Interface mutations in a minibinder directed at ribosomal protein uS5

The binder covers a patch of bacterial small ribosomal subunit protein uS5 where β-strands lie beside a loop and the start of a helix. Valine, isoleucine and phenylalanine side chains make much of this surface hydrophobic, with arginines, glutamates and a lysine supplying charge. All structures here are modelled, and every effect on binding comes from a calculation rather than an experiment.

Target sequence: MKYQKTEKKEFEEKVIEISRISRTVKGGRRIRFRALVVIGNRNGKAGYGVAKSTEVVDAISKAINQAKKKMLTIQLNEHKSISREIKVKYASAQVILKPATTGTSLVAGGPVRSVVEAFGINNIISKNIGSANKINIVKAVFLALKRLS

Starting binder, 93 residues: MTFEEVEELMLRKIKSKYEFIKEFVKKHEKEIVKQVAEGIIEGLTVMAENYLEEVLADNGGKELEKEKEYLSRILKSIEELAKKFEKLIEEKQ

Backbone model:
Amino acid sequence: MKYQKTEKKEFEEKVIEISRISRTVKGGRRIRFRALVVIGNRNGKAGYGVAKSTEVVDAISKAINQAKKKMLTIQLNEHKSISREIKVKYASAQVILKPATTGTSLVAGGPVRSVVEAFGINNIISKNIGSANKINIVKAVFLALKRLS
Amino acid sequence: MTFEEVEELMLRKIKSKYEFIKEFVKKHEKEIVKQVAEGIIEGLTVMAENYLEEVLADNGGKELEKEKEYLSRILKSIEELAKKFEKLIEEKQ
């Protein structure tokens, strides 16, 4: 059953990172930007996107559209957390996610925090090992949550 | 495009980016707002340089002083945008 609030709560959008991508060419400057974005409804559904453009705002818009095409839906438990501990590696990024009881709240930083917040996860502990590459960290978190769903 | 058309285009983009940041700052932490703002400023600067260089080349390089005048005005407008971004970021909790 759909409620009257769906249109203004579709997806909250968060930009996680903007990176400068340079292309060295003779005779001029060429610059592109890469945007990493997460979107979600804070109720078990979220996606991420990575896109490039010569303009930052356009890169963000493209990344949002990409995220909408690849949404992941998971089931949250009654504590708004995950069902069990999981460790996932994507490229050189390792992410460990552990459920936590109510009152522990969210112990996560950086990209992991953005992803779990987009899903509406409140009671979770995370640890990042290895790579600081935010795209790989986001991919690892999504892979972990997909395996738990 | 003419030099005048480039300037008009750049001023419209500057206004659009200001409006974007005004809303963006409400939804994001200072660190990401700084990243986006810096990217916007750098992107606008490179874009202005490239457009004006193209117009100059299309004119056979004959209007170099005019190209310098338009670039200077556009860069000043971009600098003013950067100061507005700094103010918005400093006012953010």

The starting binder uses two helices. On the first, Lys13 and Lys17 form salt bridges with target Glu55, while Phe20 and Phe24 cover target Val57 and Val15, respectively. His28, in the connecting loop, meets target Lys14 and Val15. The second helix runs across the strands, from target Val15 and Ile18 to Arg20, Arg29 and Ile31. Each variant is made from, and compared with, the best design so far, called the incumbent.

The first variant changes methionine 47 to isoleucine and asparagine 50 to phenylalanine on the second helix. Met47 rests against target Glu55, and Asn50 grazes target Arg29. Relative to the incumbent, predicted binding deteriorates sharply. No reliable bound arrangement emerges. A β-branched residue may suit position 47 poorly, or the ring may crowd position 50, but the two effects cannot be separated.

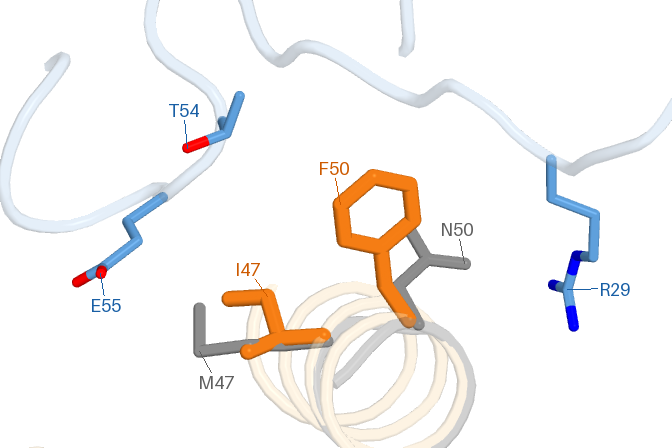
Methionine 47 to isoleucine and asparagine 50 to phenylalanine, overlaid on the earlier pose near target Arg29, Thr54 and Glu55, with old side chains gray, new ones orange and target residues blue. Here and below, any dashes link polar atoms that lie close in one sampled model; only those that persist from model to model count as bonds in the text.

The next variant combines lysine 17 to isoleucine with asparagine 50 to aspartate. Lys17 pairs with target Glu55 and lies against Val57, whereas Asn50 only brushes target Arg29. As a result of these mutations, some predicted affinity is lost. Neither new residue keeps a stable contact, although binder Ile40 gains one with target Val56, and binder Lys27 approaches the like-charged target Lys9. Losing the salt bridge and packing of Lys17 is a plausible cause, though the aspartate may contribute.

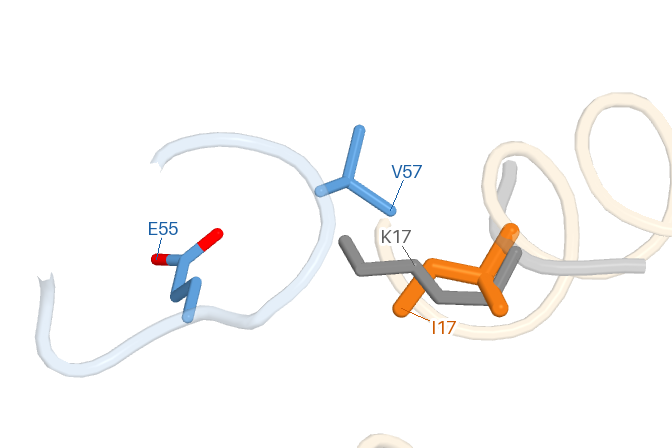
Lysine 17 to isoleucine, with target Glu55 and Val57.

Glycine 43 to valine adds a side chain where the second helix just reaches target Phe33. This variant's computed affinity is far lower than the incumbent's. The binder can no longer be placed with confidence. Valine branches close to the backbone, so it may be unable to turn its bulk away from the target.

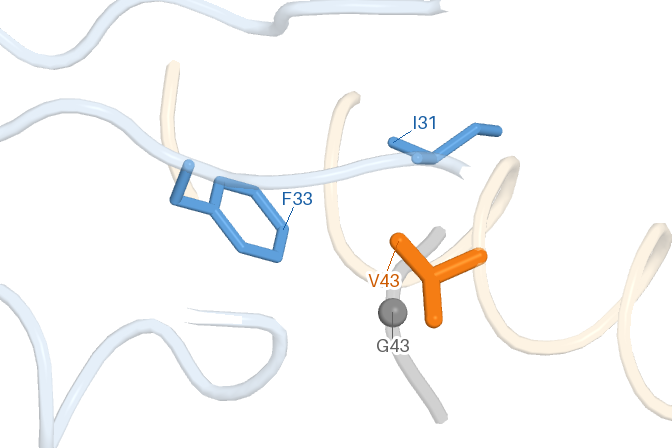
Glycine 43 to valine, with target Ile31 and Phe33.

Phenylalanine 20 to leucine and glutamate 42 to aspartate shrink a side chain on each helix. Phe20 covers target Val57, and Glu42 lies against target Arg20 and Ile31, forming a salt bridge with the arginine. For this binder, the pair is predicted to hinder binding greatly. The complex has no dependable geometry, suggesting that hydrophobicity and charge are not enough without the original reach or shape at one or both sites.

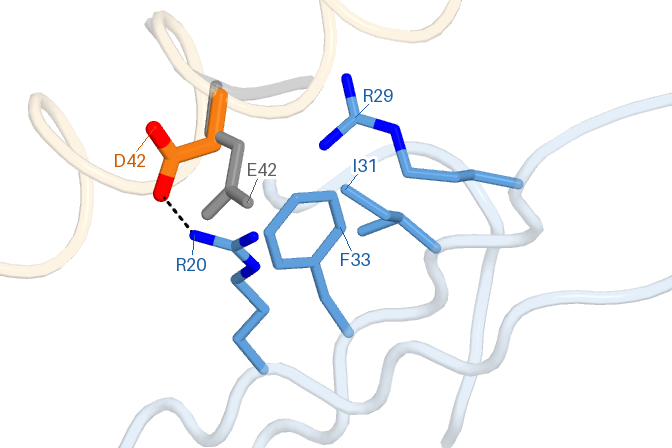
Glutamate 42 to aspartate, with target Arg20, Arg29, Ile31 and Phe33.

Phenylalanine 20 to valine, made alone, replaces the ring over target Val57 with a small aliphatic group. The expectation is that it weakens binding severely. No convincing complex is obtained. Because the mutation is isolated, it marks binder Phe20 as important, probably for filling the space between the first helix and the target helix.

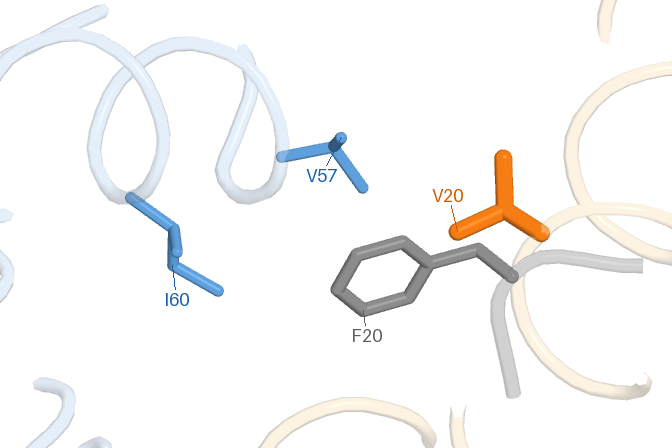
Phenylalanine 20 to valine, with target Val57 and Ile60.

Glutamine 35 to isoleucine alters a second-helix residue that hydrogen-bonds to the backbone of target Ile18. Modelled binding persists essentially unchanged, and the mutation is not retained. The isoleucine makes nonpolar contact with Ile18, which may offset the missing bond. Elsewhere, binder Ile32 leaves target Glu17, and binder Lys27 nears target Lys9.

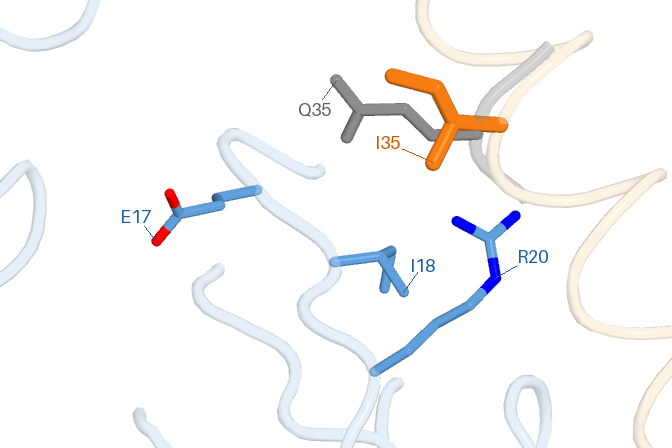
Glutamine 35 to isoleucine, with target Glu17, Ile18 and Arg20.

Lysine 27 to tryptophan is paired with glutamate 42 to tyrosine. Lys27, at the end of the first helix, skims target Lys14, while Glu42 engages target Arg20 and Ile31. With these substitutions, computed affinity falls. The tryptophan finds no lasting partner, and the tyrosine keeps Ile31 but loses Arg20. Binder Ile32 also parts from target Glu17. The missing salt bridge is a likely explanation, although neither mutation is tested alone.

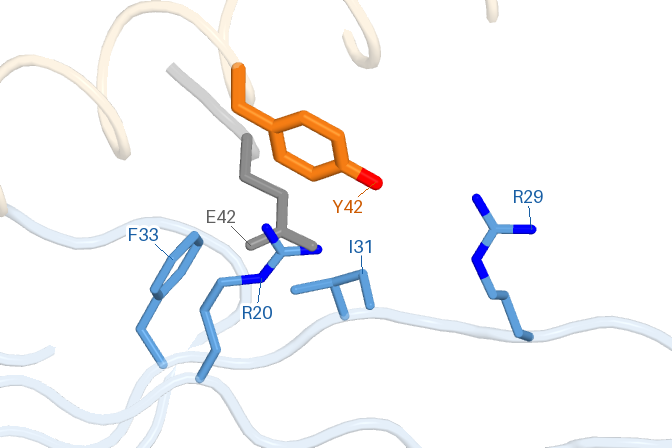
Glutamate 42 to tyrosine, with target Arg20, Arg29, Ile31 and Phe33.

Glutamine 35 to glutamate and valine 36 to threonine change neighbours on the second helix. Gln35 bonds to the backbone of target Ile18, and Val36 sits against target Ile18 and Val56. Predicted affinity is much lower for this variant than for the incumbent. Its position on the target is uncertain. Both mutations roughly preserve shape, which points to chemistry: a charged glutamate side chain cannot donate a hydrogen bond, and threonine brings a hydroxyl into a nonpolar contact.

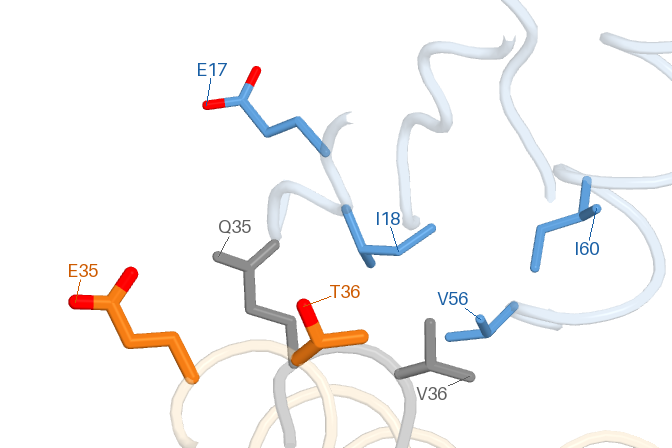
Glutamine 35 to glutamate and valine 36 to threonine, overlaid on the earlier pose near target Glu17, Ile18, Val56 and Ile60.

Threonine 45 to isoleucine affects a second-helix position that has no consistent contact with the target. In this binder, the mutation helps predicted binding greatly, and the variant becomes the incumbent. Ile45 makes no consistent contact either, and the new proximity of binder Lys27 to target Lys9 pairs like charges, so the contacts do not explain the gain. Isoleucine favors a helix more than threonine does and may stabilize the binder itself.

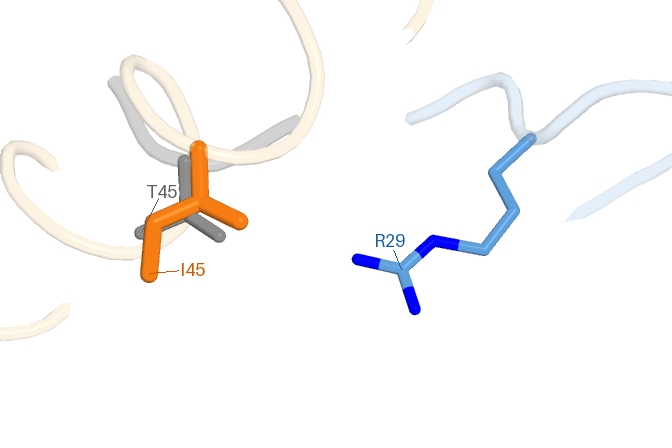
Threonine 45 to isoleucine, with target Arg29.

With Ile45 in place, lysine 27 to arginine preserves the positive charge now lying near target Lys9. This is expected to leave binding about the same, and the lysine stays. Arg27 makes a backbone hydrogen bond with target Lys14 but remains close to Lys9, so any repulsion presumably persists.

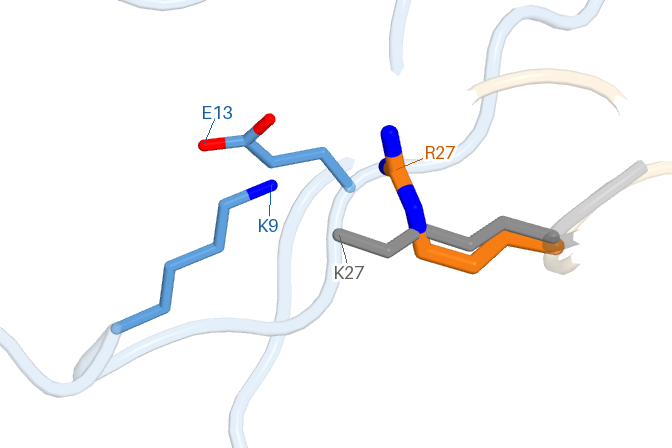
Lysine 27 to arginine, with target Lys9 and Glu13.

Glutamate 42 to asparagine puts a shorter, neutral residue in place of the acid that pairs with target Arg20 and leans on Ile31. Against the incumbent, modelled binding deteriorates. The asparagine scarcely reaches either partner, and binder Phe20 loses a contact that it makes with target Ile60 in the incumbent. This single mutation supports a role for the charge or length of Glu42, or both.

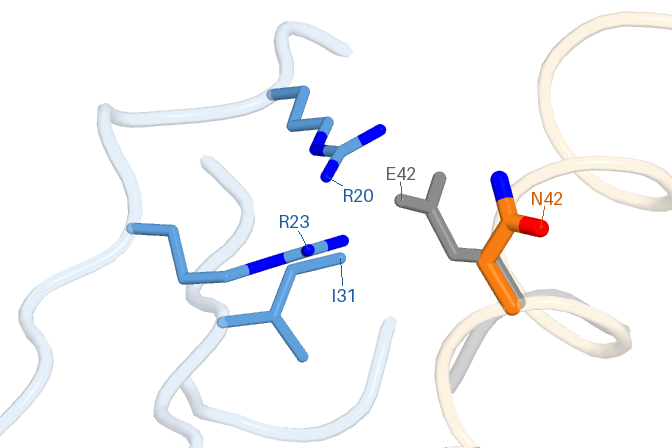
Glutamate 42 to asparagine, with target Arg20, Arg23 and Ile31.

Glutamate 42 to lysine reverses the charge facing target Arg20, and the accompanying glutamate 53 to valine changes a residue in marginal contact with target Gly27. The result is a large loss of predicted affinity. Lys42 sits near the positive Arg20, Val53 has no regular partner, and binder Phe20 again loses target Ile60. Replacing attraction with repulsion would explain a larger penalty than asparagine incurs, though the valine may share responsibility.

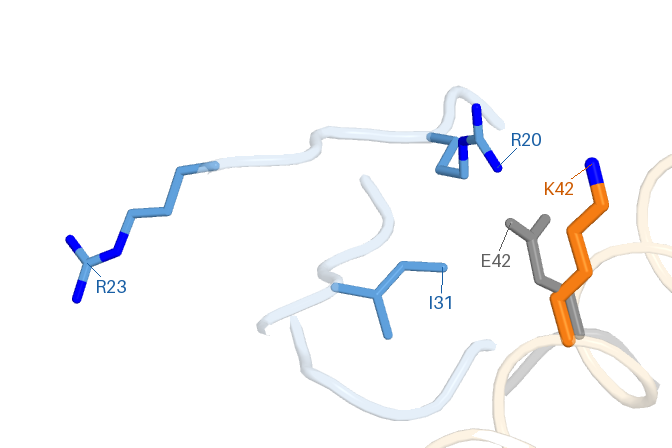
Glutamate 42 to lysine, with target Arg20, Arg23 and Ile31.

Isoleucine 32 to threonine is combined with glycine 39 to phenylalanine, both on the second helix. Ile32 contacts the target strand at Val15 and Glu17, while Gly39 lightly touches target Phe33 and Val56. The variant's computed affinity is lower than the incumbent's. Phe39 spreads over target Ile18, Ser19, Arg20 and Phe33, and binder Ile40 gains target Val56, but Thr32 hardly reaches Val15. Binder Gln35 loses its bond to the target backbone, and binder Val36 leaves target Val56. The weaker hydrophobic contact at position 32 may outweigh the new packing, or the ring may be too bulky.

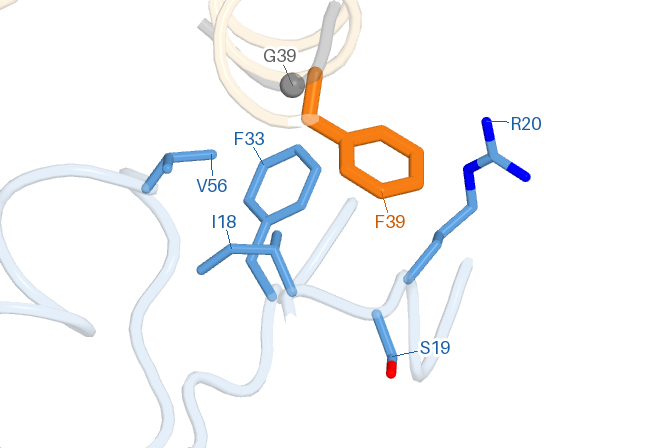
Glycine 39 to phenylalanine, with target Ile18, Ser19, Arg20, Phe33 and Val56.

Histidine 28 to glycine and valine 46 to tyrosine alter widely separated parts of the interface. His28 rests on target Lys14 and Val15 and hydrogen-bonds to the Val15 backbone, while Val46 meets target Arg29 and Ile31. Together they are predicted to hinder binding severely. No trustworthy placement results. Glycine would strip the loop of its anchoring side chain, and tyrosine may overfill the valine's site; either could account for the loss.

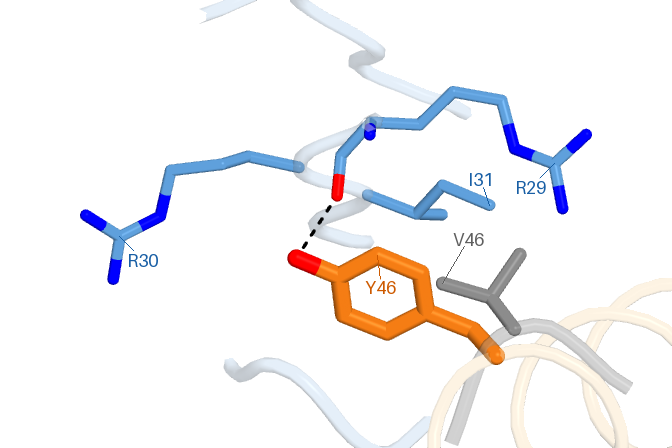
Valine 46 to tyrosine, with target Arg29, Arg30 and Ile31.

Glycine 39 to leucine and glycine 43 to glutamate add side chains one helical turn apart. Both glycines only graze target Phe33, and Gly39 also brushes target Val56. The prediction is that the pair strengthens binding, and both mutations join Ile45 in the incumbent. Leu39 covers target Ile18, Ser19 and Phe33. Glu43 lies along target Phe33 and Glu55 and hydrogen-bonds to the Val56 backbone, and binder Ile40 gains contact with Val56.

These additions apparently outweigh the like-charge approach to target Glu55 and the lost contacts of binder Lys17, Gln35 and Val36 with target Val57, Ile18 and Val56, respectively. Unlike valine, glutamate is unbranched near the backbone and can reach the start of the target helix, where backbone amides often welcome a carboxylate. Neither mutation, however, can be credited separately.

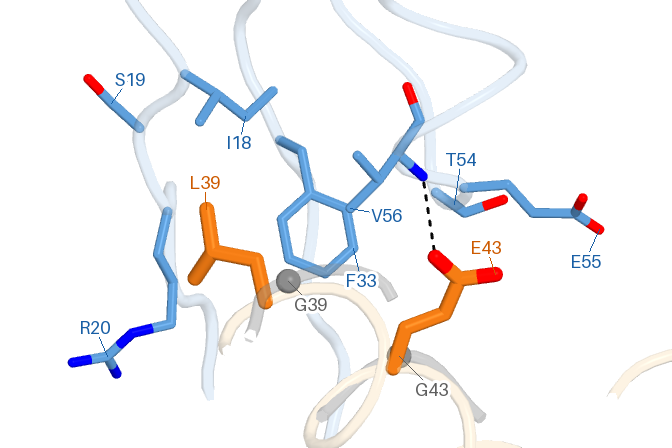
Glycine 39 to leucine and glycine 43 to glutamate, with target Ile18, Ser19, Phe33, Glu55 and Val56.

Isoleucine 40 to tyrosine and valine 46 to tyrosine enlarge two residues of the second helix. Ile40 now sits against target Val56, and Val46 against target Arg29 and Ile31. Relative to the incumbent, predicted binding deteriorates greatly, and neither mutation is kept. The bound arrangement is again unresolved, perhaps because the rings crowd sites suited to compact side chains. Both variants containing Tyr46 fare badly, but each carries a second mutation.

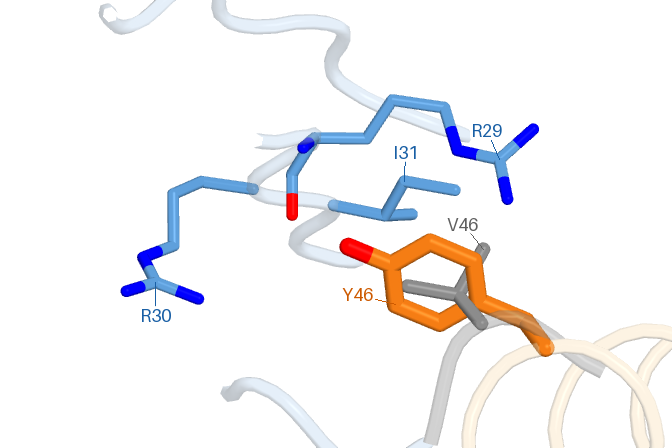
Valine 46 to tyrosine, with target Arg29, Arg30 and Ile31.

The best design overall carries threonine 45 to isoleucine, glycine 39 to leucine and glycine 43 to glutamate. Its interface is confidently modelled, and its predicted binding is far better than that of the starting binder.

Final sequence: MTFEEVEELMLRKIKSKYEFIKEFVKKHEKEIVKQVAELIIEELIVMAENYLEEVLADNGGKELEKEKEYLSRILKSIEELAKKFEKLIEEKQ

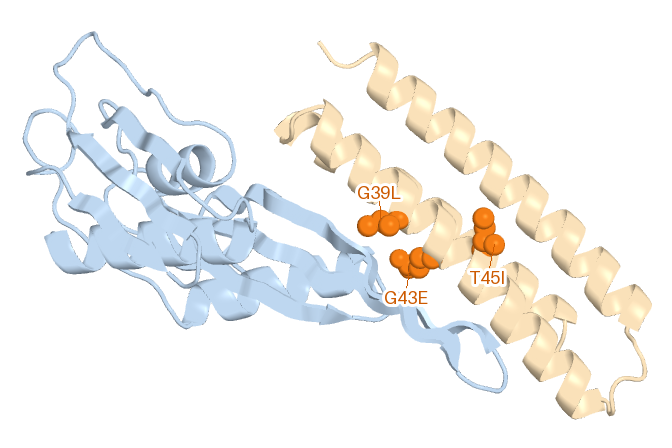
The whole final complex, with the target pale blue, the binder pale orange and the side chains that differ from the start as orange spheres.

The predictions favor a binder that covers this target's hydrophobic surface with closely fitted side chains. Binder position 20 is best served by a large residue such as phenylalanine over target Val57 and Ile60. Phe24, His28 and Ile32 of the binder gather around target Val15, and aliphatic residues at 36, 40 and 46 continue the packing. Leucine at 39 together with glutamate at 43 fills the space beside target Phe33 and adds a bond to the target backbone. Isoleucine is preferred to threonine at 45, despite lacking a stable contact.

Among charged binder residues, the predictions favor glutamate at 42 facing target Arg20, and the best design keeps the lysines at 13 and 17 facing target Glu55. They disfavor replacing Glu42 and placing valine at 20 or 43. On the less certain evidence of paired mutations, they also disfavor threonine at 32 or 36, tyrosine at 40 or 46, and the loss of Lys17, His28 or Met47.